Stepwise substitutions in a minibinder against a helix-turn-helix protein

The target is a helix-turn-helix domain-containing protein from Bacillota.

Target sequence: MSKNLLTIFQNEKEIIPENLISLKLGVKKRTGEQFAKATTNDGKTYIKSFSYTGVEEQKLITIPNYLNKNQRNEIIKDLARTYTQDDIADMLGVSQSTVSNVLRNNTANKK

Starting binder, the first reference: SEREELEEEISYYSRWIDFLQKVINTAEERLERMAEFAEELAAASEEERAEIEAKAPDYDAATPENIENLKAFKRELIEERAELREQLANA

Predicted complex (target, then binder):
Amino acid sequence: MSKNLLTIFQNEKEIIPENLISLKLGVKKRTGEQFAKATTNDGKTYIKSFSYTGVEEQKLITIPNYLNKNQRNEIIKDLARTYTQDDIADMLGVSQSTVSNVLRNNTANKK
Amino acid sequence: SEREELEEEISYYSRWIDFLQKVINTAEERLERMAEFAEELAAASEEERAEIEAKAPDYDAATPENIENLKAFKRELIEERAELREQLANA
């Protein structure tokens, strides 16, 4: 396939090399989707994926910068509505065990 | 113009290639630090171990798999830029 994910980023003003501190590239094993995970200088994480079905789809996920574990844990809970624990771990760069513990302890922390 | 558009596209590839090289270098340095960390931990006394483990690096993007993906992508961008440079020379 000749088209790459960085060509897709051409229209994303914040995803330019001057704004980035890290980049992770791959193919999601479950879906075959090509993805790029980019972290900008302000700590936000952008995940762009591209899937081939009978219809071409592009997806952009933006994860805000978090300053502490409580904010990270709230992001994990929000993502759990849509994504698997393995996906969340990959998105945030944390272990699957960390994700599982946050989700299991969700109601216990209300005491 | 067509020439200016080609030059701008070549510049886009060049900026990404330079960035990819910097990220690859950083990731390789971080992998070396992981090896040094493992040696430091192995040599640590019981009293020192907890402090050293608190400093454990977390290298989501600094894995051998990602480094190879970044290198492969950089090579692809270099090849595409060479094709654009040939188009520019013939324009």
């Amino acid at each position: 396939m000749s088209k790459n994910l960085l060509t897709i980023f051409q229209n994303e003003k914040e995803i330019i090399p001057e704004n980035l501190i890290s980049l992770k590239l791959g193919v999601k094993k479950r879906t075959g989707e090509q993805f790029a995970k980019a972290t900008t200088n302000d700590g936000k994480t952008y995940i762009k994926s591209f899937s081939y079905t009978g219809v071409e789809e592009q997806k952009l996920i933006t994860i805000p910068n978090y300053l502490n574990k409580n904010q990270r844990n709230e992001i994990i809970k929000d993502l759990a509505r849509t994504y698997t624990q393995d996906d969340i771990a990959d998105m945030l760069g944390v272990s699957q065990s960390t994700v599982s513990n946050v989700l299991r302890n969700n109601t216990a922390n209300k005491k | 113009s067509e020439r200016e558009e080609l030059e701008e596209e070549i510049s886009y590839y060049s900026r990404w290639i330079d960035f990819l090289q910097k990220v690859i270098n950083t990731a390789e340095e971080r992998l070396e630090r992981m090896a040094e960390f493992a040696e430091e931990l192995a040599a640590a006394s019981e009293e020192e171990r907890a402090e050293i483990e608190a400093k454990a690096p977390d290298y989501d993007a600094a894995t051998p798999e990602n480094i190879e993906n970044l290198k492969a992508f950089k090579r692809e961008l270099i090849e595409e830029r060479a094709e654009l440079r040939e188009q520019l020379a013939n324009a």

The structures and the binding outcomes described here are all computed by modelling the interface; none has been measured.

The first step combines Y12D and D60R. In the reference, Y12 on the binder's helix 1 hydrogen-bonds through its side chain to the backbone of the target's L6 and packs on Q10. D60, in a binder loop, forms salt bridges with the target's K24 and K37 and packs on G93. The pair is predicted to bind worse, so the reference is kept, as it is whenever a variant fails to come out ahead. D12 has no steady contact, R60 meets only the target's N41, and the binder sits differently. Placing a positive charge where D60 met two lysines is a likely cause, though the substitutions are not separated.

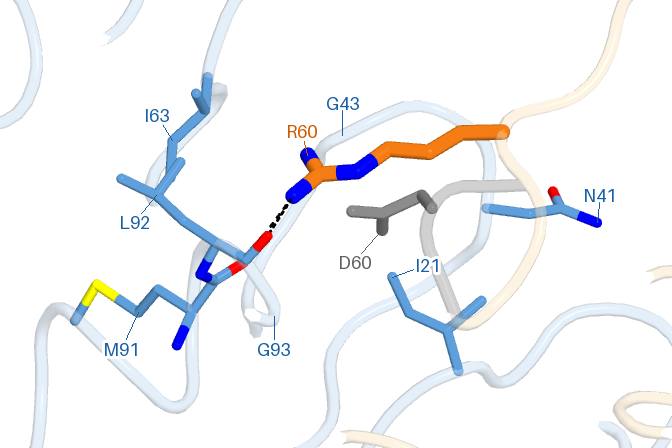
Close-up of D60R, with the old side chain in gray, the new one in orange and target residues including N41 and G93 in blue. Throughout, dashed lines are the polar contacts of just the one model drawn; the text goes by what most predictions agree on, which may be fewer bonds.

The next step joins W16M on helix 1 to N66F on helix 3. W16 packs on the target's L6, I15, I16, P17 and L20, while N66 packs on K24 and its side chain hydrogen-bonds to the backbone of L23 and L25. Predicted binding is sharply reduced, and the model finds no reliable placement for the variant. Methionine lacks tryptophan's broad aromatic ring and phenylalanine cannot replace asparagine's hydrogen bonds, so either change could be responsible.

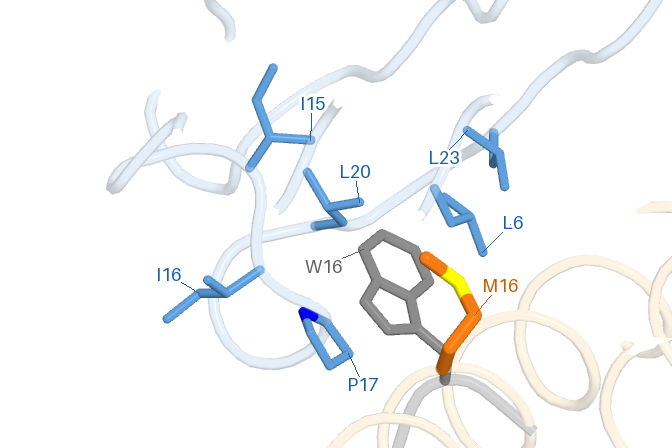
Close-up of W16M beside the target's L6, I15, I16, P17, L20 and L23.

D60P is tried alone, replacing the loop aspartate that bridges to the target's K24 and K37. Computed binding goes down. P60 has no steady contact, and losses spread to helix 3: N66 gives up its hydrogen bonds to the backbone of L23 and L25, and the binder's L70 no longer packs on L23. Proline carries no charge, which probably accounts for at least the missing salt bridges.

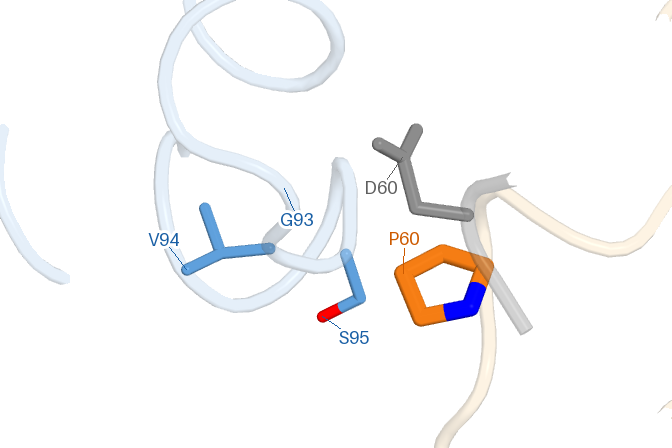
Close-up of D60P, with the target's G93, V94 and S95.

L20M alters a helix 1 residue that only grazes the target's L23. The variant comes out behind in the prediction, even though M20 packs on L23 more fully than the leucine did. The contacts therefore do not explain the result.

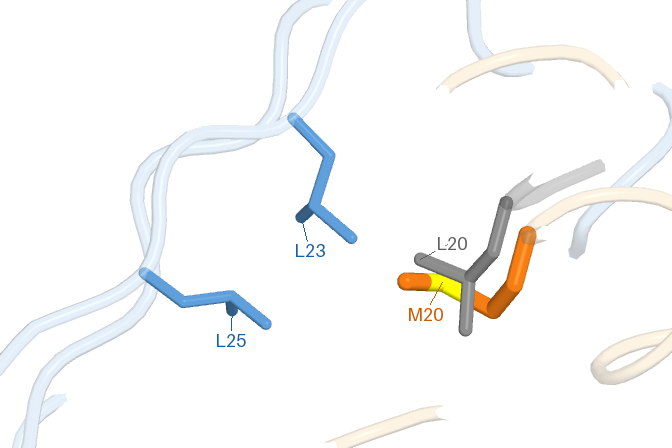
Close-up of L20M near the target's L23 and L25.

At the same position, L20F puts an aromatic ring in place of the leucine that lightly touches L23. This time predicted binding is reduced by a large margin, and no trustworthy pose emerges. Phenylalanine is bulkier than leucine, and the space here may not accommodate it.

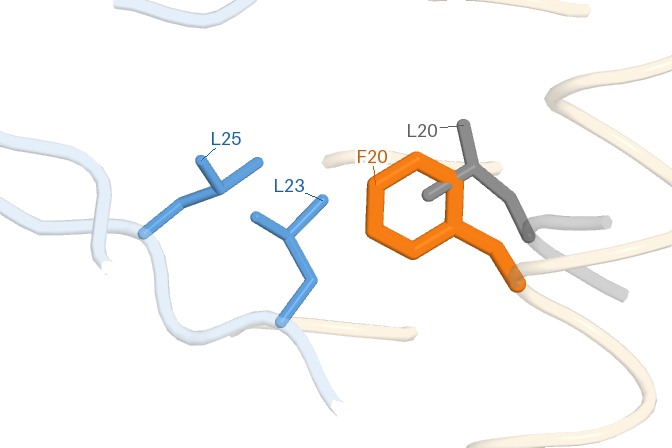
Close-up of L20F near the target's L23 and L25.

Y13H and W16R both fall on helix 1. Y13 makes slight contact with the target's N4; W16 covers the largely hydrophobic group L6, I15, I16, P17 and L20. The double variant is predicted to bind much worse, without a dependable placement. A charged arginine is poorly suited to replace an aromatic residue among such neighbors, although the contribution of Y13H remains unknown.

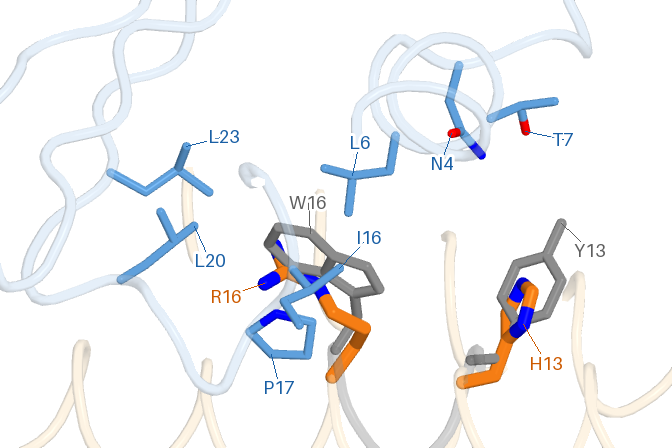
Close-up of W16R and Y13H, with target residues including N4, L6, P17 and L20.

D60E keeps the loop residue's negative charge, and F73L accompanies it on helix 3, where F73 packs on the target's L6 and L25. Predicted binding is essentially unchanged, and the reference stays in place. E60 retains the salt bridge with K37 and the packing on G93 but loses K24; L73 packs on N4 and L25 instead of L6 and L25. Preserved charge and preserved hydrophobic character probably explain why so little changes.

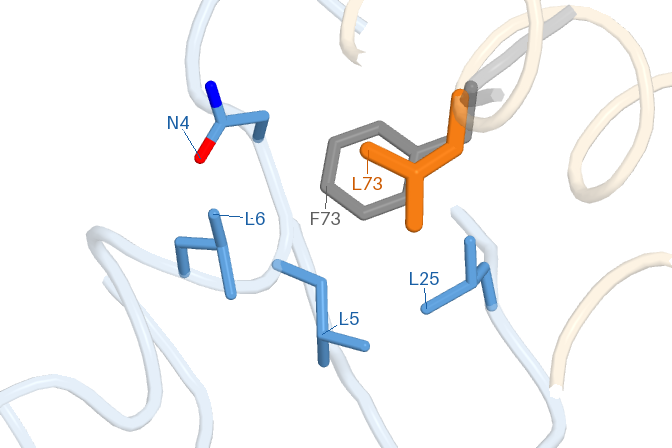
Close-up of F73L, with the target's N4, L5, L6 and L25.

Y13R and L20Q return to two helix 1 residues with light contacts, Y13 to the target's N4 and L20 to its L23. Computed binding goes down steeply, and the variant cannot be placed with confidence. Both new side chains are more polar than the old ones, which may be unfavorable here, but the step does not show which one matters.

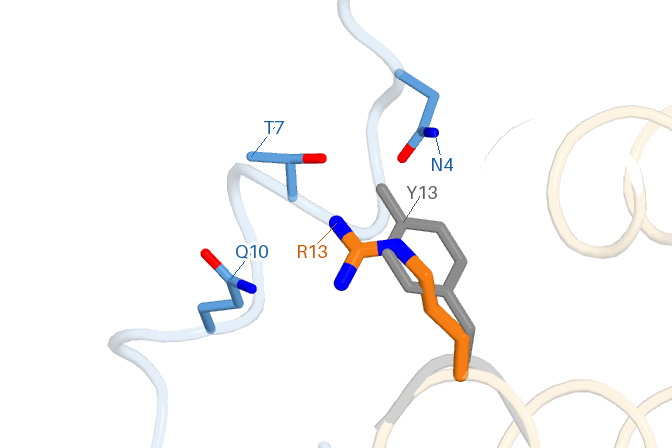
Close-up of Y13R, with the target's N4, T7 and Q10.

F19Y on helix 1 is paired with N69E on helix 3. F19 packs on the target's P17, L20 and L23; N69 packs on L25 and hydrogen-bonds through its side chain to that residue's backbone. The pair falls far behind in the prediction. Y19 keeps all of F19's packing, whereas E69 loses the hydrogen bond and merely skirts L25, G26 and V27. N66's bond to the backbone of L23 and L70's packing on L23 also disappear. This makes N69E the likelier culprit, without proving it.

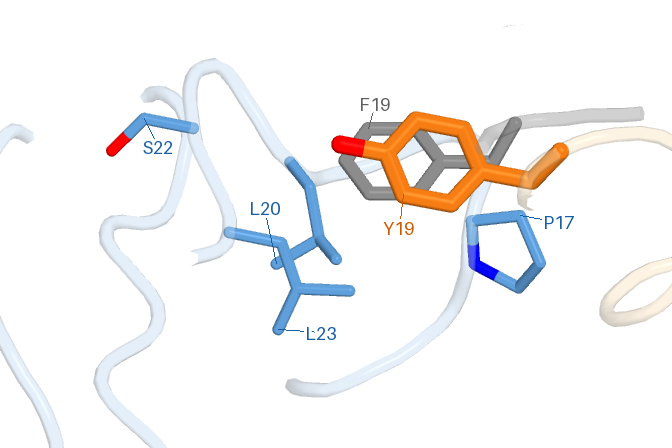
Close-up of F19Y, with the target's P17, L20, S22 and L23.

W16Y and F73Y exchange one aromatic residue for another on helices 1 and 3. W16 spans the target's L6, I15, I16, P17 and L20, and F73 packs on L6 and L25. Predicted binding is greatly reduced, and the pose shifts. Y73 gains side-chain hydrogen bonds to the backbone of L5 and L6 and packs on N4, L5 and L25, but Y16 keeps only L6. The smaller ring's loss of packing probably outweighs those gains.

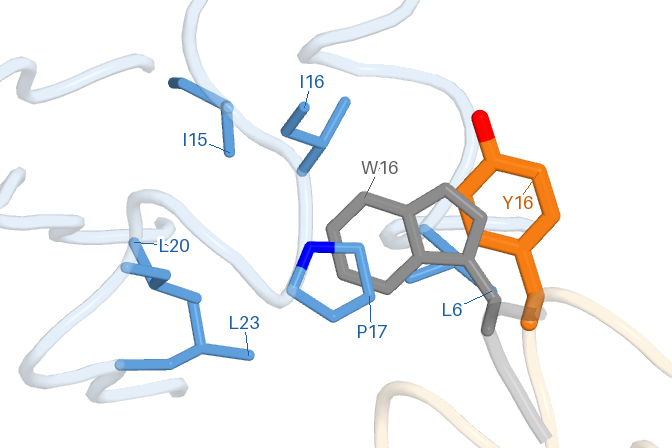
Close-up of W16Y, with the target's L6, I15, I16, P17, L20 and L23.

F73L appears again, now with E80D, also on helix 3. F73 packs on the target's L6 and L25, and E80 hydrogen-bonds to N4. The pair is predicted to bind better and becomes the new reference. L73 packs on N4, L6 and L25, while D80 only brushes N4, its hydrogen bond gone. Leucine evidently can serve as a hydrophobic contact here, but the contacts do not show how much either substitution contributes.

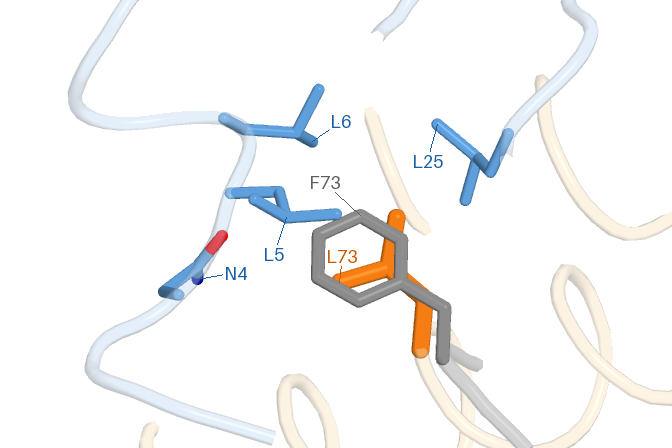
Close-up of F73L, with the target's N4, L5, L6 and L25.

Working from this F73L/E80D reference, N69F replaces the helix 3 asparagine whose side chain hydrogen-bonds to the backbone of the target's L25. Predicted binding is much reduced. The pose shifts, and F69 has only faint contact with L25 and G26. Phenylalanine's side chain cannot form the lost hydrogen bond, a likely reason for the decline.

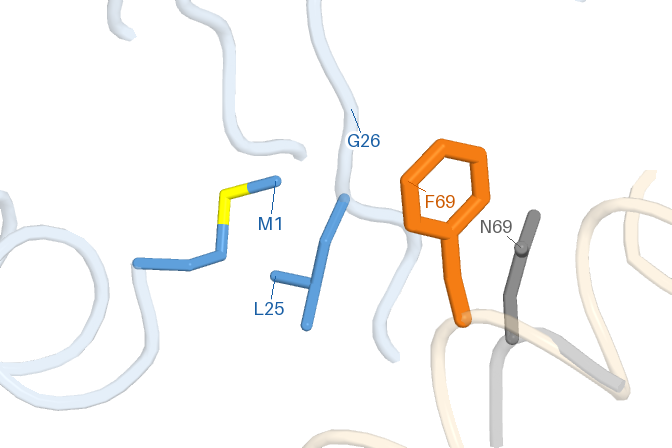
Close-up of N69F, with the target's M1, L25 and G26.

D60T and L70Y change the loop aspartate, with its salt bridges to the target's K24 and K37, and a helix 3 leucine that packs on L23 and L25. The variant comes out far behind in the prediction, with no credible pose. Threonine removes the negative charge and tyrosine adds bulk; either could do harm, and the pair leaves them entangled.

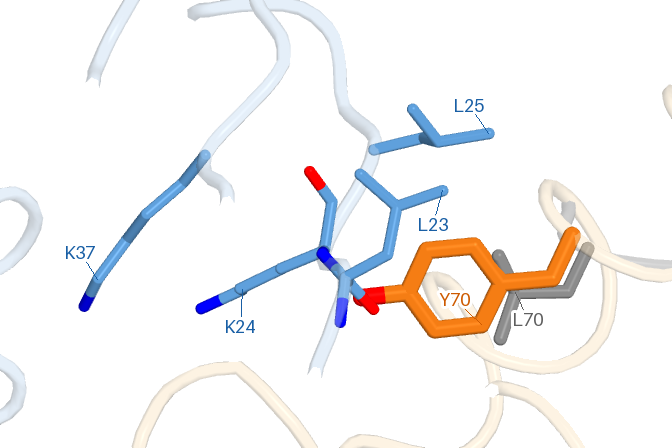
Close-up of L70Y, with the target's L23, K24, L25 and K37.

Y12R is combined with N66F. In the current reference Y12 only skims the target's L6, while N66 still packs on K24 and hydrogen-bonds to the backbone of L23 and L25. The pair is predicted to bind much worse, and its placement is unreliable. Phenylalanine's inability to replace N66's hydrogen bonds is one plausible reason; Y12R cannot be judged separately.

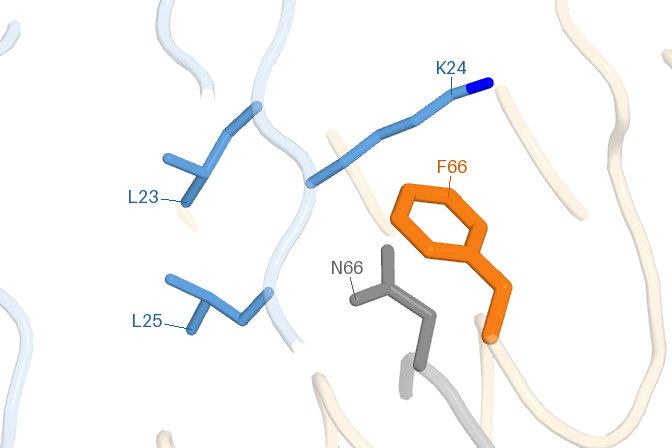
Close-up of N66F, with the target's L23, K24 and L25.

E51A, on helix 2 where E51 has no steady contact, is joined by N66Q, a longer side chain with the same amide group. Predicted binding is about the same, so neither substitution is adopted. Q66 loses the hydrogen bonds to L23 and L25 and lies only lightly against K24, L25 and F35, while the binder's N69 gains packing on L25. That gain may offset part of the loss.

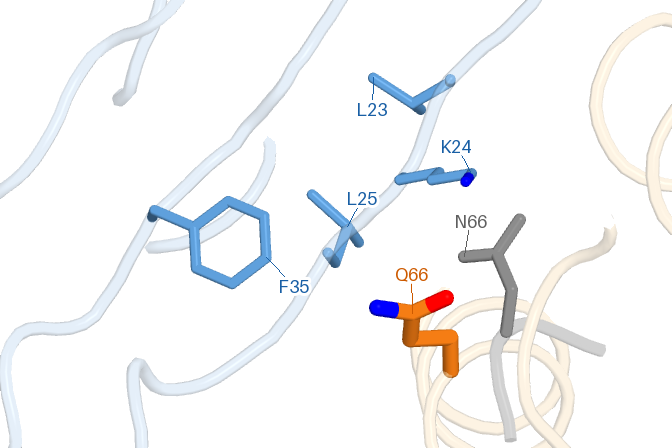
Close-up of N66Q, with the target's L23, K24, L25 and F35.

N66F is now tested alone, against the same asparagine contacts with the target's L23, K24 and L25. Computed binding drops severely, and again no pose can be trusted. A bulky, nonpolar ring appears unsuited to this position. Since N66F is this damaging by itself, the earlier pairs containing it say little about W16M or Y12R.

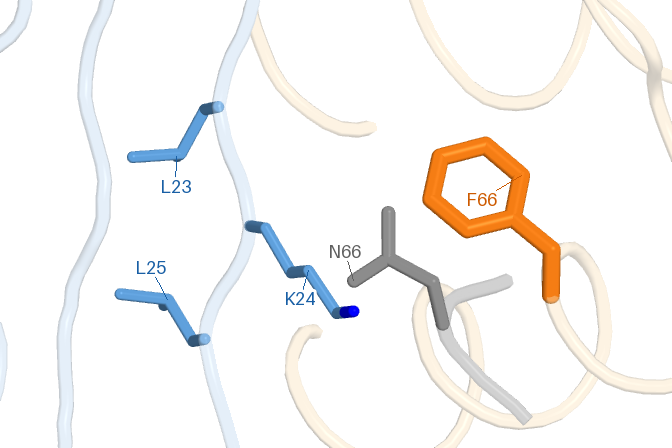
Close-up of N66F by itself, with the target's L23, K24 and L25.

N66E and L70V alter two helix 3 residues together: N66, with its hydrogen bonds to the backbone of L23 and L25, and L70, which packs on those same target residues. Predicted binding is improved by a wide margin, and both substitutions enter the reference. E66 gives up the hydrogen bonds and lies lightly against K24, L25, F35 and G93; V70 keeps L25 but not L23. Elsewhere, F19 adds packing on I21, and D60 gains a backbone hydrogen bond to K24 and a side-chain one to Y66 while losing its salt bridge with K37. A negative charge near K24 may help, but the shares of N66E and L70V are unresolved.

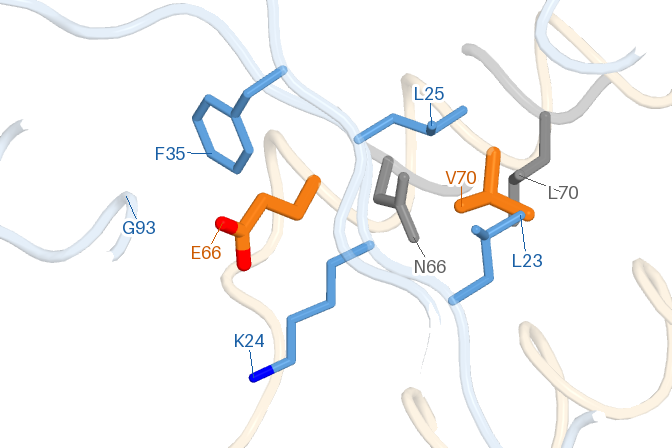
Close-up of N66E and L70V, with the target's L23, K24, L25, F35 and G93.

F19T then replaces a helix 1 phenylalanine that packs on the target's P17, L20, I21, S22 and L23. The variant comes out ahead in the prediction and is carried forward. T19 packs only on P17 and L20, but its side chain hydrogen-bonds to the backbone of P17. The binder's V23 now packs on S22, and D58 hydrogen-bonds to N68 and the backbone of K69. A smaller, polar side chain may suit this position, with the new contacts elsewhere making up for the lost packing.

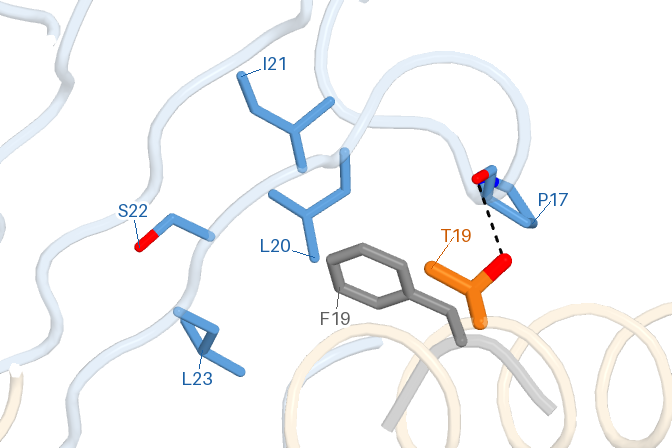
Close-up of F19T, with the target's P17, L20, I21, S22 and L23.

This is the best design overall, predicted to bind far better than the starting binder. It carries F19T, N66E, L70V, F73L and E80D.

Best binder: SEREELEEEISYYSRWIDTLQKVINTAEERLERMAEFAEELAAASEEERAEIEAKAPDYDAATPEEIENVKALKRELIEDRAELREQLANA

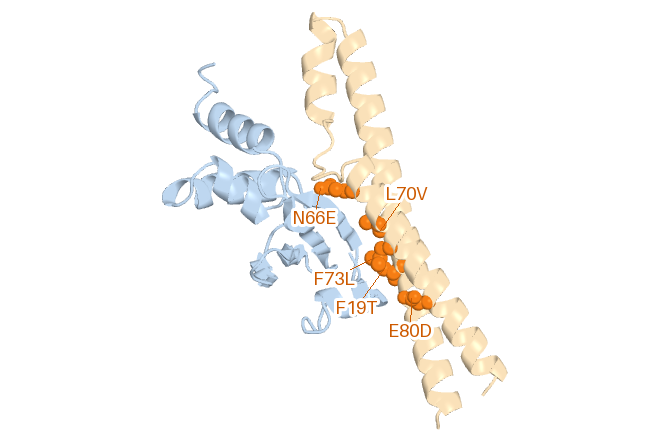
The whole complex, with the target in pale blue, the binder in pale orange and the side chains that differ from the start as orange spheres.

Taken together, the predictions favor a binder that meets this target with three elements: helix 1, an acidic loop and helix 3. On helix 1, W16 is best kept as a large aromatic residue over the target's L6, I15, I16, P17 and L20. Methionine, arginine and tyrosine all accompany large declines there, though always beside another substitution. L20 favors leucine: methionine and phenylalanine each do worse alone. Position 19 does not need an aromatic ring, since threonine, able to hydrogen-bond to the backbone of P17, is predicted to do better. Y12 and Y13 are safest left as tyrosine, but were changed only in pairs.

In the loop, position 60 calls for a negative charge facing the target's K24 and K37. Proline is unfavorable alone, arginine and threonine are unfavorable in pairs, and glutamate is tolerated alongside F73L.

On helix 3, N69 should keep its side-chain hydrogen bond to the backbone of L25; phenylalanine is harmful alone, and glutamate is suspect. Position 66 should avoid phenylalanine. Its original hydrogen bonds are not essential, because glutamine holds level beside E51A and glutamate belongs to a much improved pair. Positions 70 and 73 suit modest hydrophobic side chains, valine and leucine, against L25 and its neighbors, while tyrosine at either appears only in much weaker pairs. The benefit of E80D remains tied to F73L.